Shaping a nanobody against a DUF4177 protein

A glutamate sits on a strand of the DUF4177 domain-containing protein from Spartinivicinus, a negative charge among tyrosines. The surrounding site offers more acidic side chains, some arginines and a loop bearing threonines. Nobody has measured binding here, so every structure and outcome below is a computed prediction.

Target sequence: MHKIVYTSIKTITVLLLFITPFAQAHDSVQELAYCEAEPDGRNPDCYNISDRRRINSNLRDMLDDGWQLTSVVANSTTGLNYFYFTRLRE

Starting nanobody: EVQLVESGGGLVQPGGSLRLSCAASGRTFSSYSMGWFRQAPGKGRELVASIRAGSGSTYYPDSVEGRFTISRDNAKRMVYLQMNSLRAEDTAVYYCAAWDPLEPGERDFYWGQGTQVTVSS

Computed backbone of the complex, before any changes:
Amino acid sequence: MHKIVYTSIKTITVLLLFITPFAQAHDSVQELAYCEAEPDGRNPDCYNISDRRRINSNLRDMLDDGWQLTSVVANSTTGLNYFYFTRLRE
Amino acid sequence: EVQLVESGGGLVQPGGSLRLSCAASGRTFSSYSMGWFRQAPGKGRELVASIRAGSGSTYYPDSVEGRFTISRDNAKRMVYLQMNSLRAEDTAVYYCAAWDPLEPGERDFYWGQGTQVTVSS
């Protein structure tokens, strides 16, 4: 019974530790970018949405600069694919 | 807040050529990506050419690649579509469009009123 109560207290502590990651996420900011490219990835034109600037880069250089590809979405209006990237800002 | 006006549509024979023009007014033209779209009766609107604000890169779907050429003149605030080797299936209303690539959503597209292109013998 004492170990069960101790386990319940640790469960509450674990819930408080989950709040700590929430506070940590408040201090760090993900950057969002995307590249608009042909469906096979040719001729990319890339934009950092978080700072509202064009990136003079290609899909390979995005990865080399620490960006992580999160999704590829076909845009039915433009007929191009959007390659979305994120990274954590220092 | 960007207004677009197309011109240059008309009737042309198969194998012929036509040049469409799009005059833009309003705010900063050079920051917009531009495109030509077409809509045939009973069909959805489809991209036929785009030219991006950043790199100036062009894109064409397979159906028009090698036949159509998009260009822009930022000083004159003009976008052009040179259409060569026209076919009956190119018959449509052609629309000029502009979008801000920093706002990648369809709500940011600006559309002209369209110009009719008819390819017929």

Numbering runs sequentially along each chain, without an antibody scheme, making that glutamate target Glu36. Both chains have an Arg52. In the starting model, binder Arg52 in CDR2 reaches target Glu36, while CDR3 lies against target Tyr34, Tyr47, Ile49 and Arg52. Every swap is in the binder, and each round starts from, and is compared with, the best design so far.

Q: Binder Arg52 forms a salt bridge with target Glu36, hydrogen-bonds to the backbone of target Glu36 and Asn43, and rests against target Asp45. Binder Pro104 in CDR3 touches target Tyr34 and Ile49. What is the verdict on p.Arg52Met/p.Pro104Asp?

A: Strongly detrimental in the prediction, with no reliable bound arrangement. Methionine cannot reproduce arginine's polar bonds, and aspartate brings charge to a largely nonpolar patch, so either could be responsible.

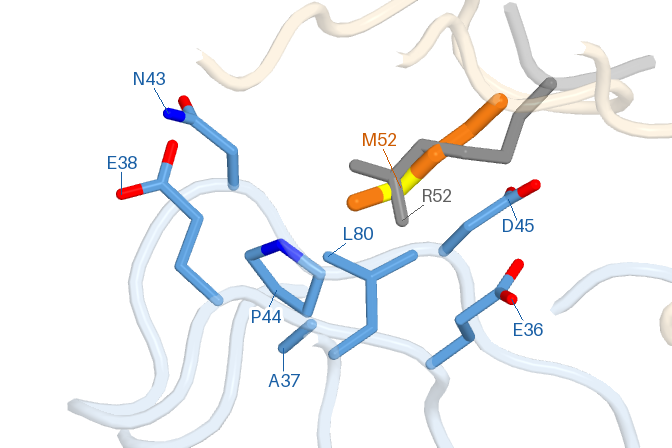
The p.Arg52Met swap near target Glu36, Asn43 and Asp45, with the old side chain gray, the new one orange and target residues blue. Here and below, any dashes link polar atoms that lie close in one sampled model; some don't hold up in repeat predictions, and the text doesn't count them.

Q: Does p.Arg52Ile alone, replacing that same partner of target Glu36, Asn43 and Asp45, bring about stronger binding?

A: No, predicted binding weakens sharply, and the binder's placement becomes uncertain. Isoleucine is short, branched and nonpolar, which suggests that this spot needs arginine's reach, charge or hydrogen bond donors.

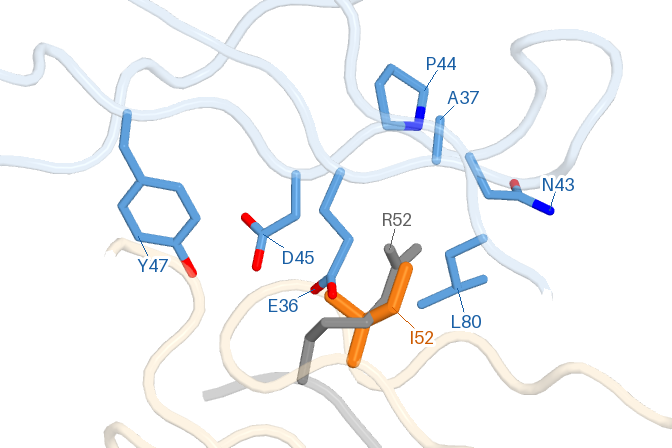
The p.Arg52Ile swap near target Glu36, Asn43 and Asp45.

Q: In CDR3, binder Pro101 hydrogen-bonds through its backbone to target Tyr34 and leans on target Tyr47. Binder Leu102 touches target Tyr47 and Arg52, while binder Glu106 has no regular partner. Would you expect p.Pro101Leu/p.Leu102Phe/p.Glu106Asp to loosen the hold?

A: Yes, the modelled hold loosens greatly, and no new contacts can be trusted. Larger side chains may crowd target Tyr47, or the loop may miss proline's stiffness, but the swaps cannot be judged separately.

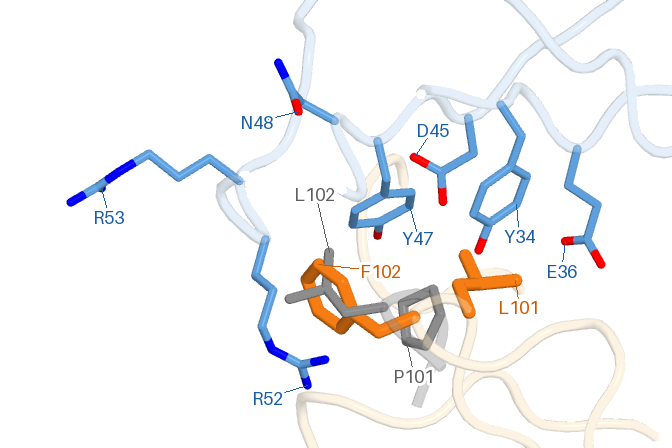
The p.Pro101Leu/p.Leu102Phe swaps beside target Tyr34, Tyr47 and Arg52.

Q: What is the verdict on p.Pro101Gln, which changes only the proline lying against target Tyr34 and Tyr47?

A: Detrimental, by prediction, and the binding position is unresolved. Glutamine still has a backbone carbonyl to accept a hydrogen bond, so the likelier loss is the proline ring, which restrains a loop and sits well against aromatic side chains.

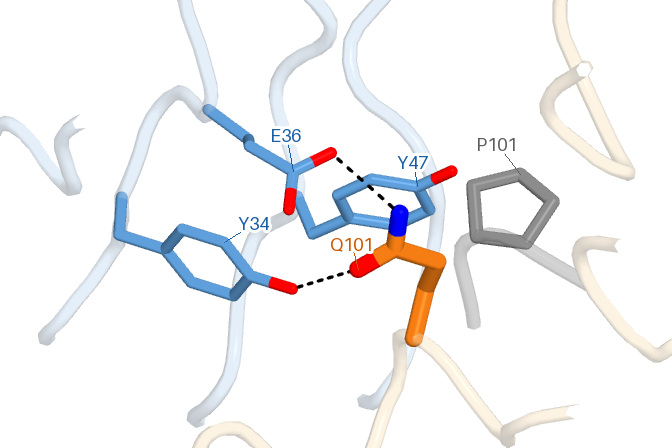
The p.Pro101Gln swap with target Tyr34, Glu36 and Tyr47.

Q: Binder Tyr59 in CDR2 rests on target Glu38 and Leu80, and binder Pro104 on target Tyr34 and Ile49. Does p.Tyr59Trp/p.Pro104Val strengthen binding?

A: No, binding is predicted to weaken, and no dependable complex emerges. Both replacements can make nonpolar contacts, so the trouble may be shape, from either a bulkier aromatic ring or a less constrained CDR3.

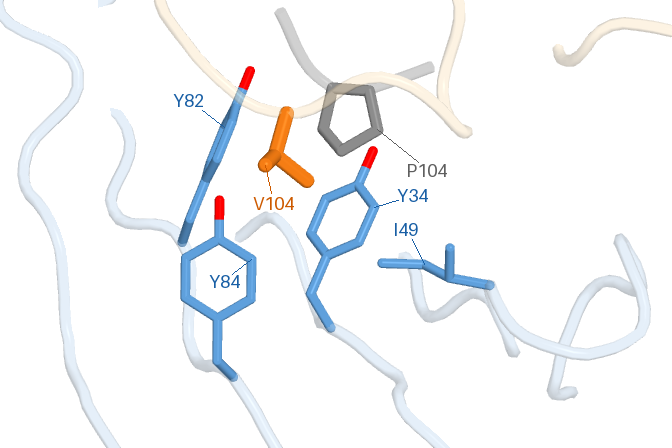
The p.Pro104Val swap near target Tyr34 and Ile49.

Q: Binder Ser33 in CDR1 only grazes target Tyr47. Would you expect p.Ser33Asn to loosen the hold?

A: No, it tightens the predicted hold, and the swap is carried forward. Binder Asn33 hydrogen-bonds to target Glu36, probably because its amide reaches farther than serine's hydroxyl. Nearby, binder Arg52 trades its salt bridge with that glutamate for a packing contact, and the backbone of binder Ser55 gains a hydrogen bond to target Asp45.

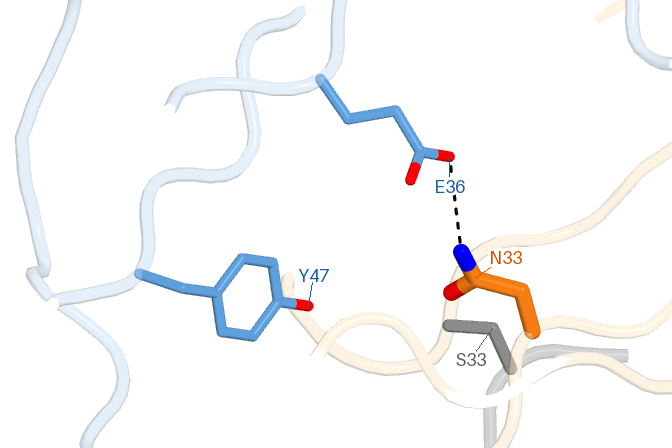
The p.Ser33Asn swap with target Glu36 and Tyr47.

Q: Binder Gly54 in CDR2 brushes target Asp45, Tyr47 and Arg54, while binder Glu106 makes no lasting contact. What is the verdict on p.Gly54Ala/p.Glu106Gly?

A: Neutral in the prediction, so neither is kept. Binder Ala54 settles against target Asp45 and Arg54, and binder Gly106 remains unengaged. The added methyl group seems to fit without contributing much.

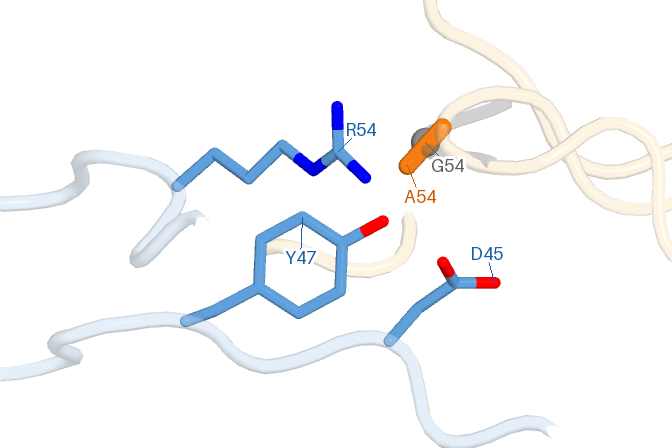
The p.Gly54Ala swap with target Asp45, Tyr47 and Arg54.

Q: Binder Trp99 in CDR3 lies against target Thr78, and binder Gly54 still skims target Asp45, Tyr47 and Arg54. Does p.Gly54Ala/p.Trp99Arg bring about stronger binding?

A: No, predicted binding roughly matches the best design so far, which stays. Binder Arg99 forms a salt bridge with target Glu36, binder Ala54 meets target Asp45 and Arg54, and binder Tyr59 picks up target Gly79. The charge pair may only repay the cost of losing tryptophan's packing and pulling charged groups out of water.

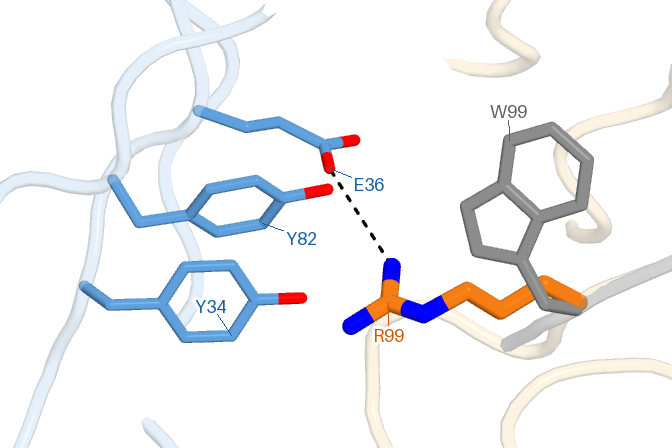
The p.Trp99Arg swap near target Tyr34, Glu36 and Tyr82, with the old binder laid onto the new pose.

Q: In CDR2, binder Gly54 lies close to target Asp45, binder Ser55 hydrogen-bonds to that aspartate, and binder Tyr59 touches target Glu38. Would you expect p.Gly54Asp/p.Ser55Thr/p.Tyr59Asp to loosen the hold?

A: Yes, the computed hold loosens severely, leaving no convincing placement. Repulsion between the new aspartates and target Asp45 and Glu38 is plausible, though the lost aromatic ring or threonine's branch could also matter.

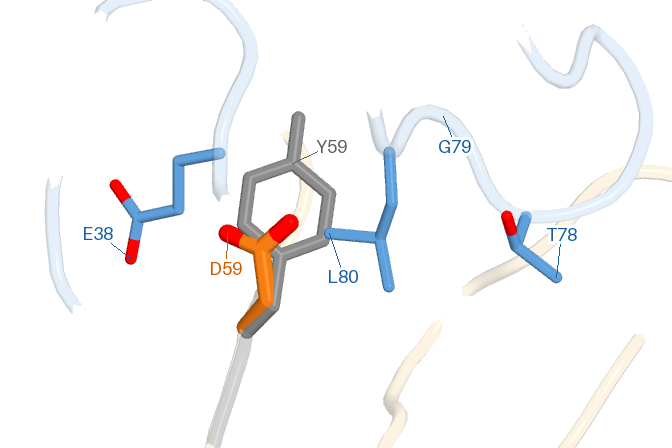
The p.Tyr59Asp swap near target Glu38, Gly79 and Leu80, with the variant laid onto the earlier design's pose.

Q: What is the verdict on p.Trp99Arg alone, replacing the tryptophan that touches target Thr78?

A: Neutral as modelled, and it is set aside. Binder Arg99 pairs with target Glu36 and hydrogen-bonds to target Tyr82. Binder Tyr59 gains target Gly79 and binder Leu102 gains target Arg53, but binder Phe109 leaves target Thr77. The gains and losses apparently balance.

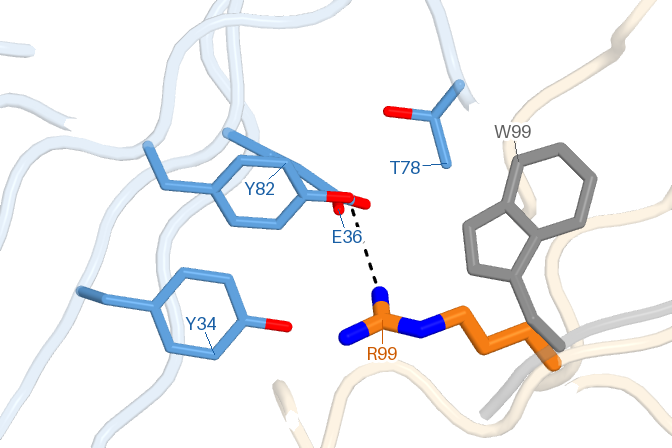
The p.Trp99Arg swap with target Glu36, Thr78 and Tyr82.

Q: Binder Pro101 contacts target Tyr34 and Tyr47, whereas binder Arg107, also in CDR3, has no consistent partner. Does p.Pro101Ser/p.Arg107Phe strengthen binding?

A: No, predicted binding is much weaker, and the interface is too uncertain to describe. Losing the proline ring is the natural suspect, given the glutamine result, but the new phenylalanine may share the blame.

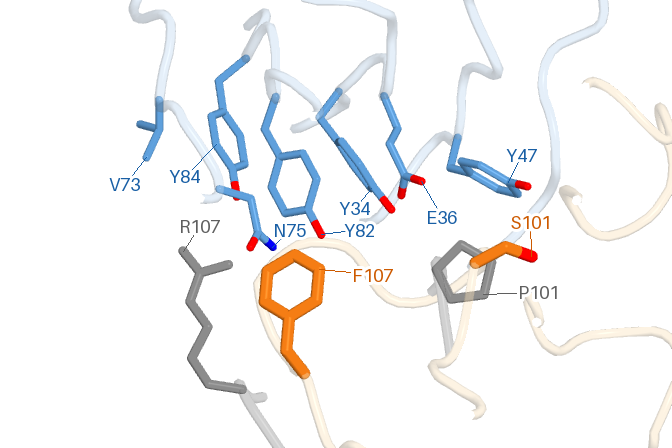
The p.Pro101Ser/p.Arg107Phe swaps near target Tyr34, Tyr47, Asn75 and Tyr82, with the variant laid onto the earlier design's pose.

Q: Binder Asp108 in CDR3 makes no sustained contact with the target. Would you expect p.Asp108Tyr to loosen the hold?

A: No, the predicted hold is about the same, and the swap is not kept. The tyrosine finds no steady partner either, which may explain the tolerance. Elsewhere, binder Tyr59 meets target Gly79 and binder Glu106 meets target Thr77, without evident benefit.

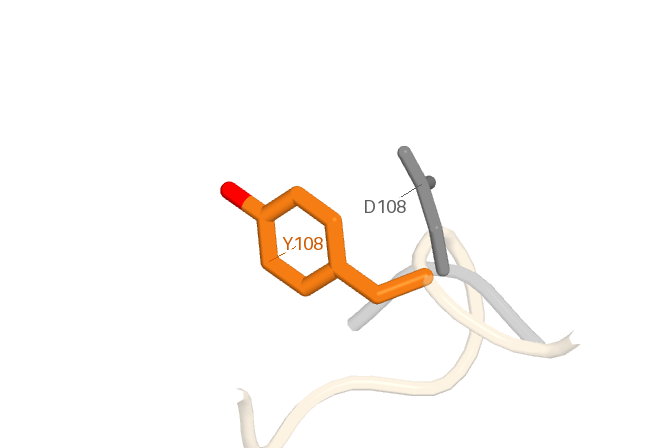
The p.Asp108Tyr swap, with the old binder laid onto the new pose and no target residue near enough to draw.

Q: What is the verdict on p.Gly54Ala alone, where glycine lightly touches target Asp45, Tyr47 and Arg54?

A: Neutral by prediction, so glycine stays. Alanine sits more fully against those residues, and its backbone hydrogen-bonds to target Arg54. These added contacts seem to be worth little on their own.

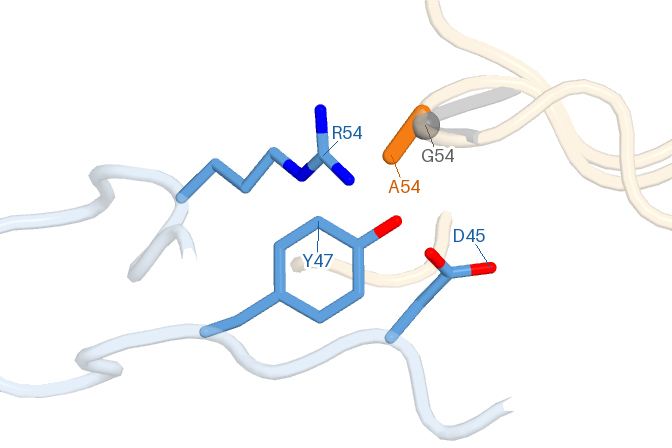
The p.Gly54Ala swap beside target Asp45, Tyr47 and Arg54, with the old binder laid onto the new pose.

Q: Binder Trp99 rests on target Thr78, while binder Glu106 and Asp108 lack steady partners. Does p.Trp99Arg/p.Glu106Gly/p.Asp108Tyr bring about stronger binding?

A: Yes, stronger binding is predicted, and all three swaps join p.Ser33Asn. Binder Arg99 forms a salt bridge with target Glu36 while touching target Thr78. Binder Gly106 skims target Asn75, Thr77, Thr78 and Tyr82, and binder Tyr108 stays unengaged. New hydrogen bonds link binder Ser57 to target Glu38 and the backbone of binder Gly105 to target Asn75. Binder Tyr59 gains target Gly79, while binder Phe109 leaves target Thr77 and Thr78.

Each swap has appeared in a neutral round, so the benefit seems to come from combining them. Glycine may let CDR3 settle differently, and shedding negative charge may suit the site's acidic side.

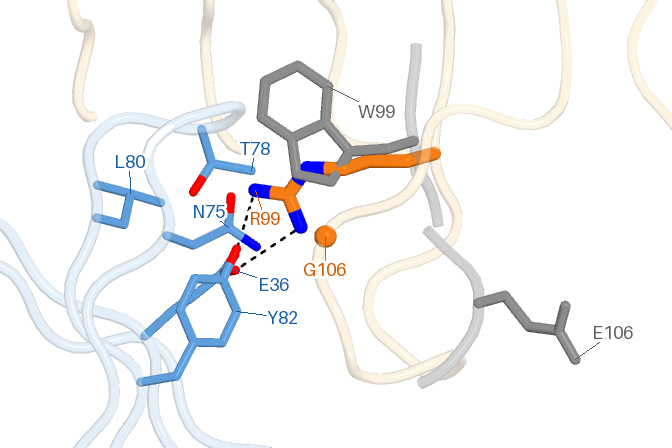
The p.Trp99Arg/p.Glu106Gly swaps with target Glu36, Asn75, Thr78 and Tyr82.

Q: Binder Gly54 grazes target Asp45, Tyr47 and Arg54, and binder Leu102 now lies against target Tyr47, Arg52 and Arg53. Would you expect p.Gly54Ala/p.Leu102Lys to loosen the hold?

A: No, the modelled hold tightens, and both swaps are kept. Binder Ala54 presses on target Asp45 and Arg54. Binder Lys102 retains contact with target Tyr47 and Arg52, presumably through its hydrocarbon stem, but puts a positive charge near that arginine. The contacts do not readily explain the gain. Alanine alone is neutral in an earlier design, which hints at a role for lysine, but no variant isolates it.

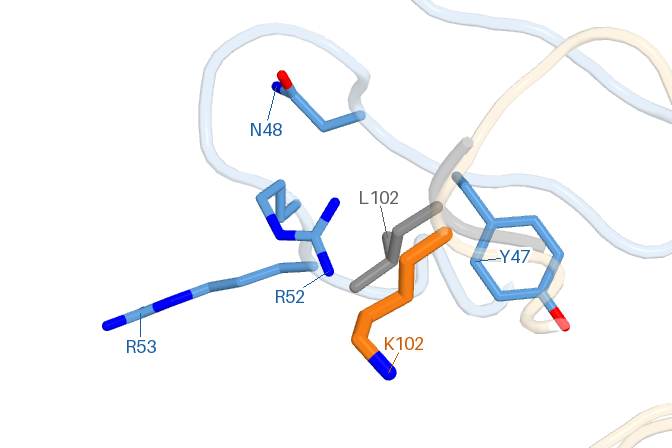
The p.Leu102Lys swap near target Tyr47, Arg52 and Arg53.

Q: Binder Pro101 contacts target Tyr34 and Tyr47, binder Pro104 contacts target Tyr34 and Ile49, and binder Gly106 brushes target Asn75, Thr77, Thr78 and Tyr82. What is the verdict on p.Pro101Leu/p.Pro104Leu/p.Gly106Arg?

A: Heavily detrimental in the prediction, with no trustworthy bound structure. Proline restricts a backbone and glycine permits unusual turns, so replacing them together probably disturbs the shape of CDR3.

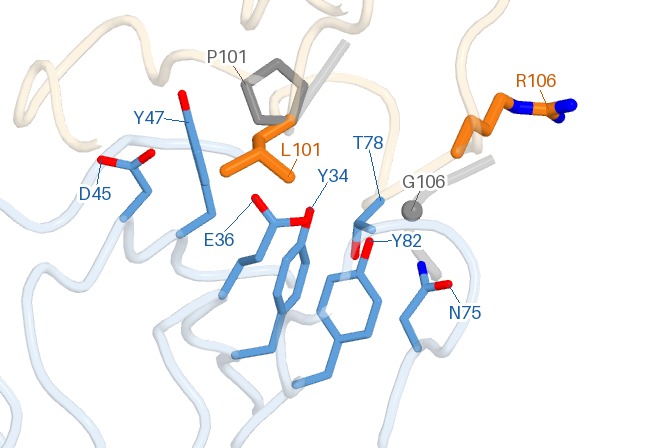
The p.Pro101Leu/p.Gly106Arg swaps with target Tyr34, Tyr47, Asn75 and Thr78.

Q: Binder Arg52 still bonds to the backbone of target Glu36 and Asn43, and now forms a salt bridge with target Asp45 and touches target Leu80. Binder Tyr59 rests on target Gly79. Does p.Arg52Ser/p.Tyr59Phe strengthen binding?

A: No, computed binding falls steeply, and where the binder sits is unclear. Serine is probably too short to replace arginine's network. Phenylalanine removes only a hydroxyl, though its effect is not separated here.

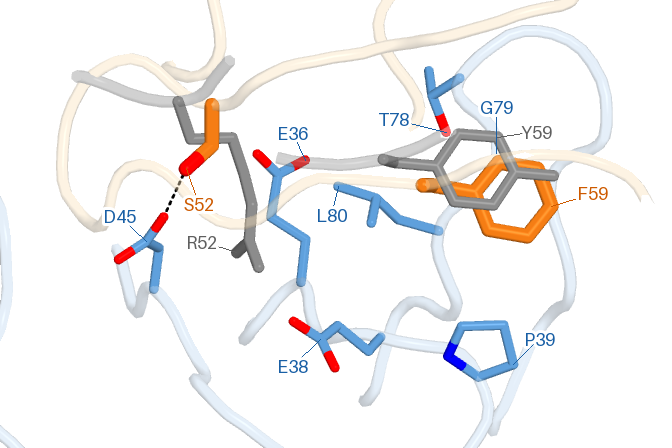
The p.Arg52Ser/p.Tyr59Phe swaps near target Glu36, Asp45, Gly79 and Leu80.

Q: Binder Arg52 and Tyr59 have those same partners, and binder Tyr108 just reaches target Thr77 and Thr78. Would you expect p.Arg52Asp/p.Tyr59Leu/p.Tyr108Glu to loosen the hold?

A: Yes, the predicted hold is far looser, and no contacts can be assigned with confidence. Reversing the charge beside target Glu36 and Asp45 likely turns attraction into repulsion, although the other swaps may contribute.

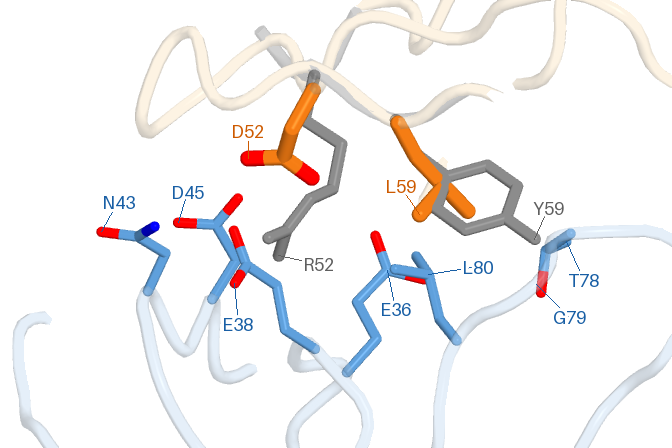
The p.Arg52Asp/p.Tyr59Leu swaps near target Glu36, Asn43, Asp45 and Gly79, with the variant laid onto the earlier design's pose.

The best design overall carries p.Ser33Asn/p.Gly54Ala/p.Trp99Arg/p.Leu102Lys/p.Glu106Gly/p.Asp108Tyr. It is predicted to bind far better than the starting nanobody, with moderate confidence in the modelled interface.

Final sequence: EVQLVESGGGLVQPGGSLRLSCAASGRTFSSYNMGWFRQAPGKGRELVASIRAASGSTYYPDSVEGRFTISRDNAKRMVYLQMNSLRAEDTAVYYCAARDPKEPGGRYFYWGQGTQVTVSS

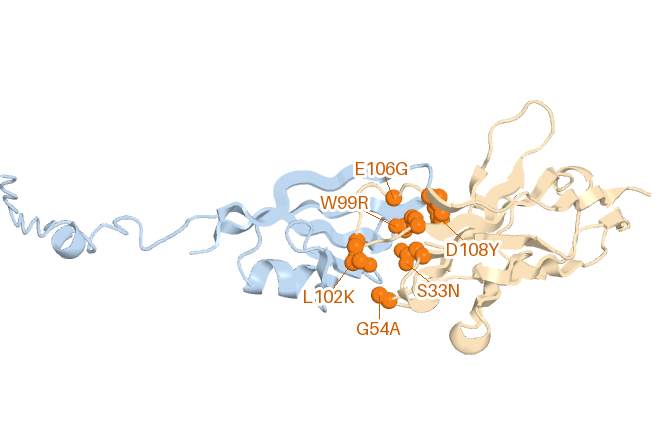
The whole final complex, with the target pale blue, the binder pale orange and side chains that differ from the start as orange spheres.

On the acidic side of this target, the predictions favor positive charge and hydrogen bond donors. Binder Arg52 spans the target backbone and target Asp45, binder Asn33 and Arg99 engage target Glu36, and binder Ser55 and Ser57 bond to target Asp45 and Glu38, respectively. Binder Arg99 is part of a gain only alongside Gly106 and Tyr108, and the small Ala54 only alongside Lys102.

Against target Tyr34, Tyr47 and Ile49, they favor keeping binder Pro101 and, on less direct evidence, Pro104. Acidic side chains have a place opposite target Arg52, where binder Asp100 and Glu103 form salt bridges, and the binder's nonpolar framework residues Phe37 and Leu47 cover target Thr77 and Thr78, though no swap tests these positions.

The predictions argue against replacing binder Arg52 or Pro101 and, more tentatively, against adding acids to CDR2. Binder Tyr59 is also safest left alone, since every variant changing it fares worse, although always in company with other swaps.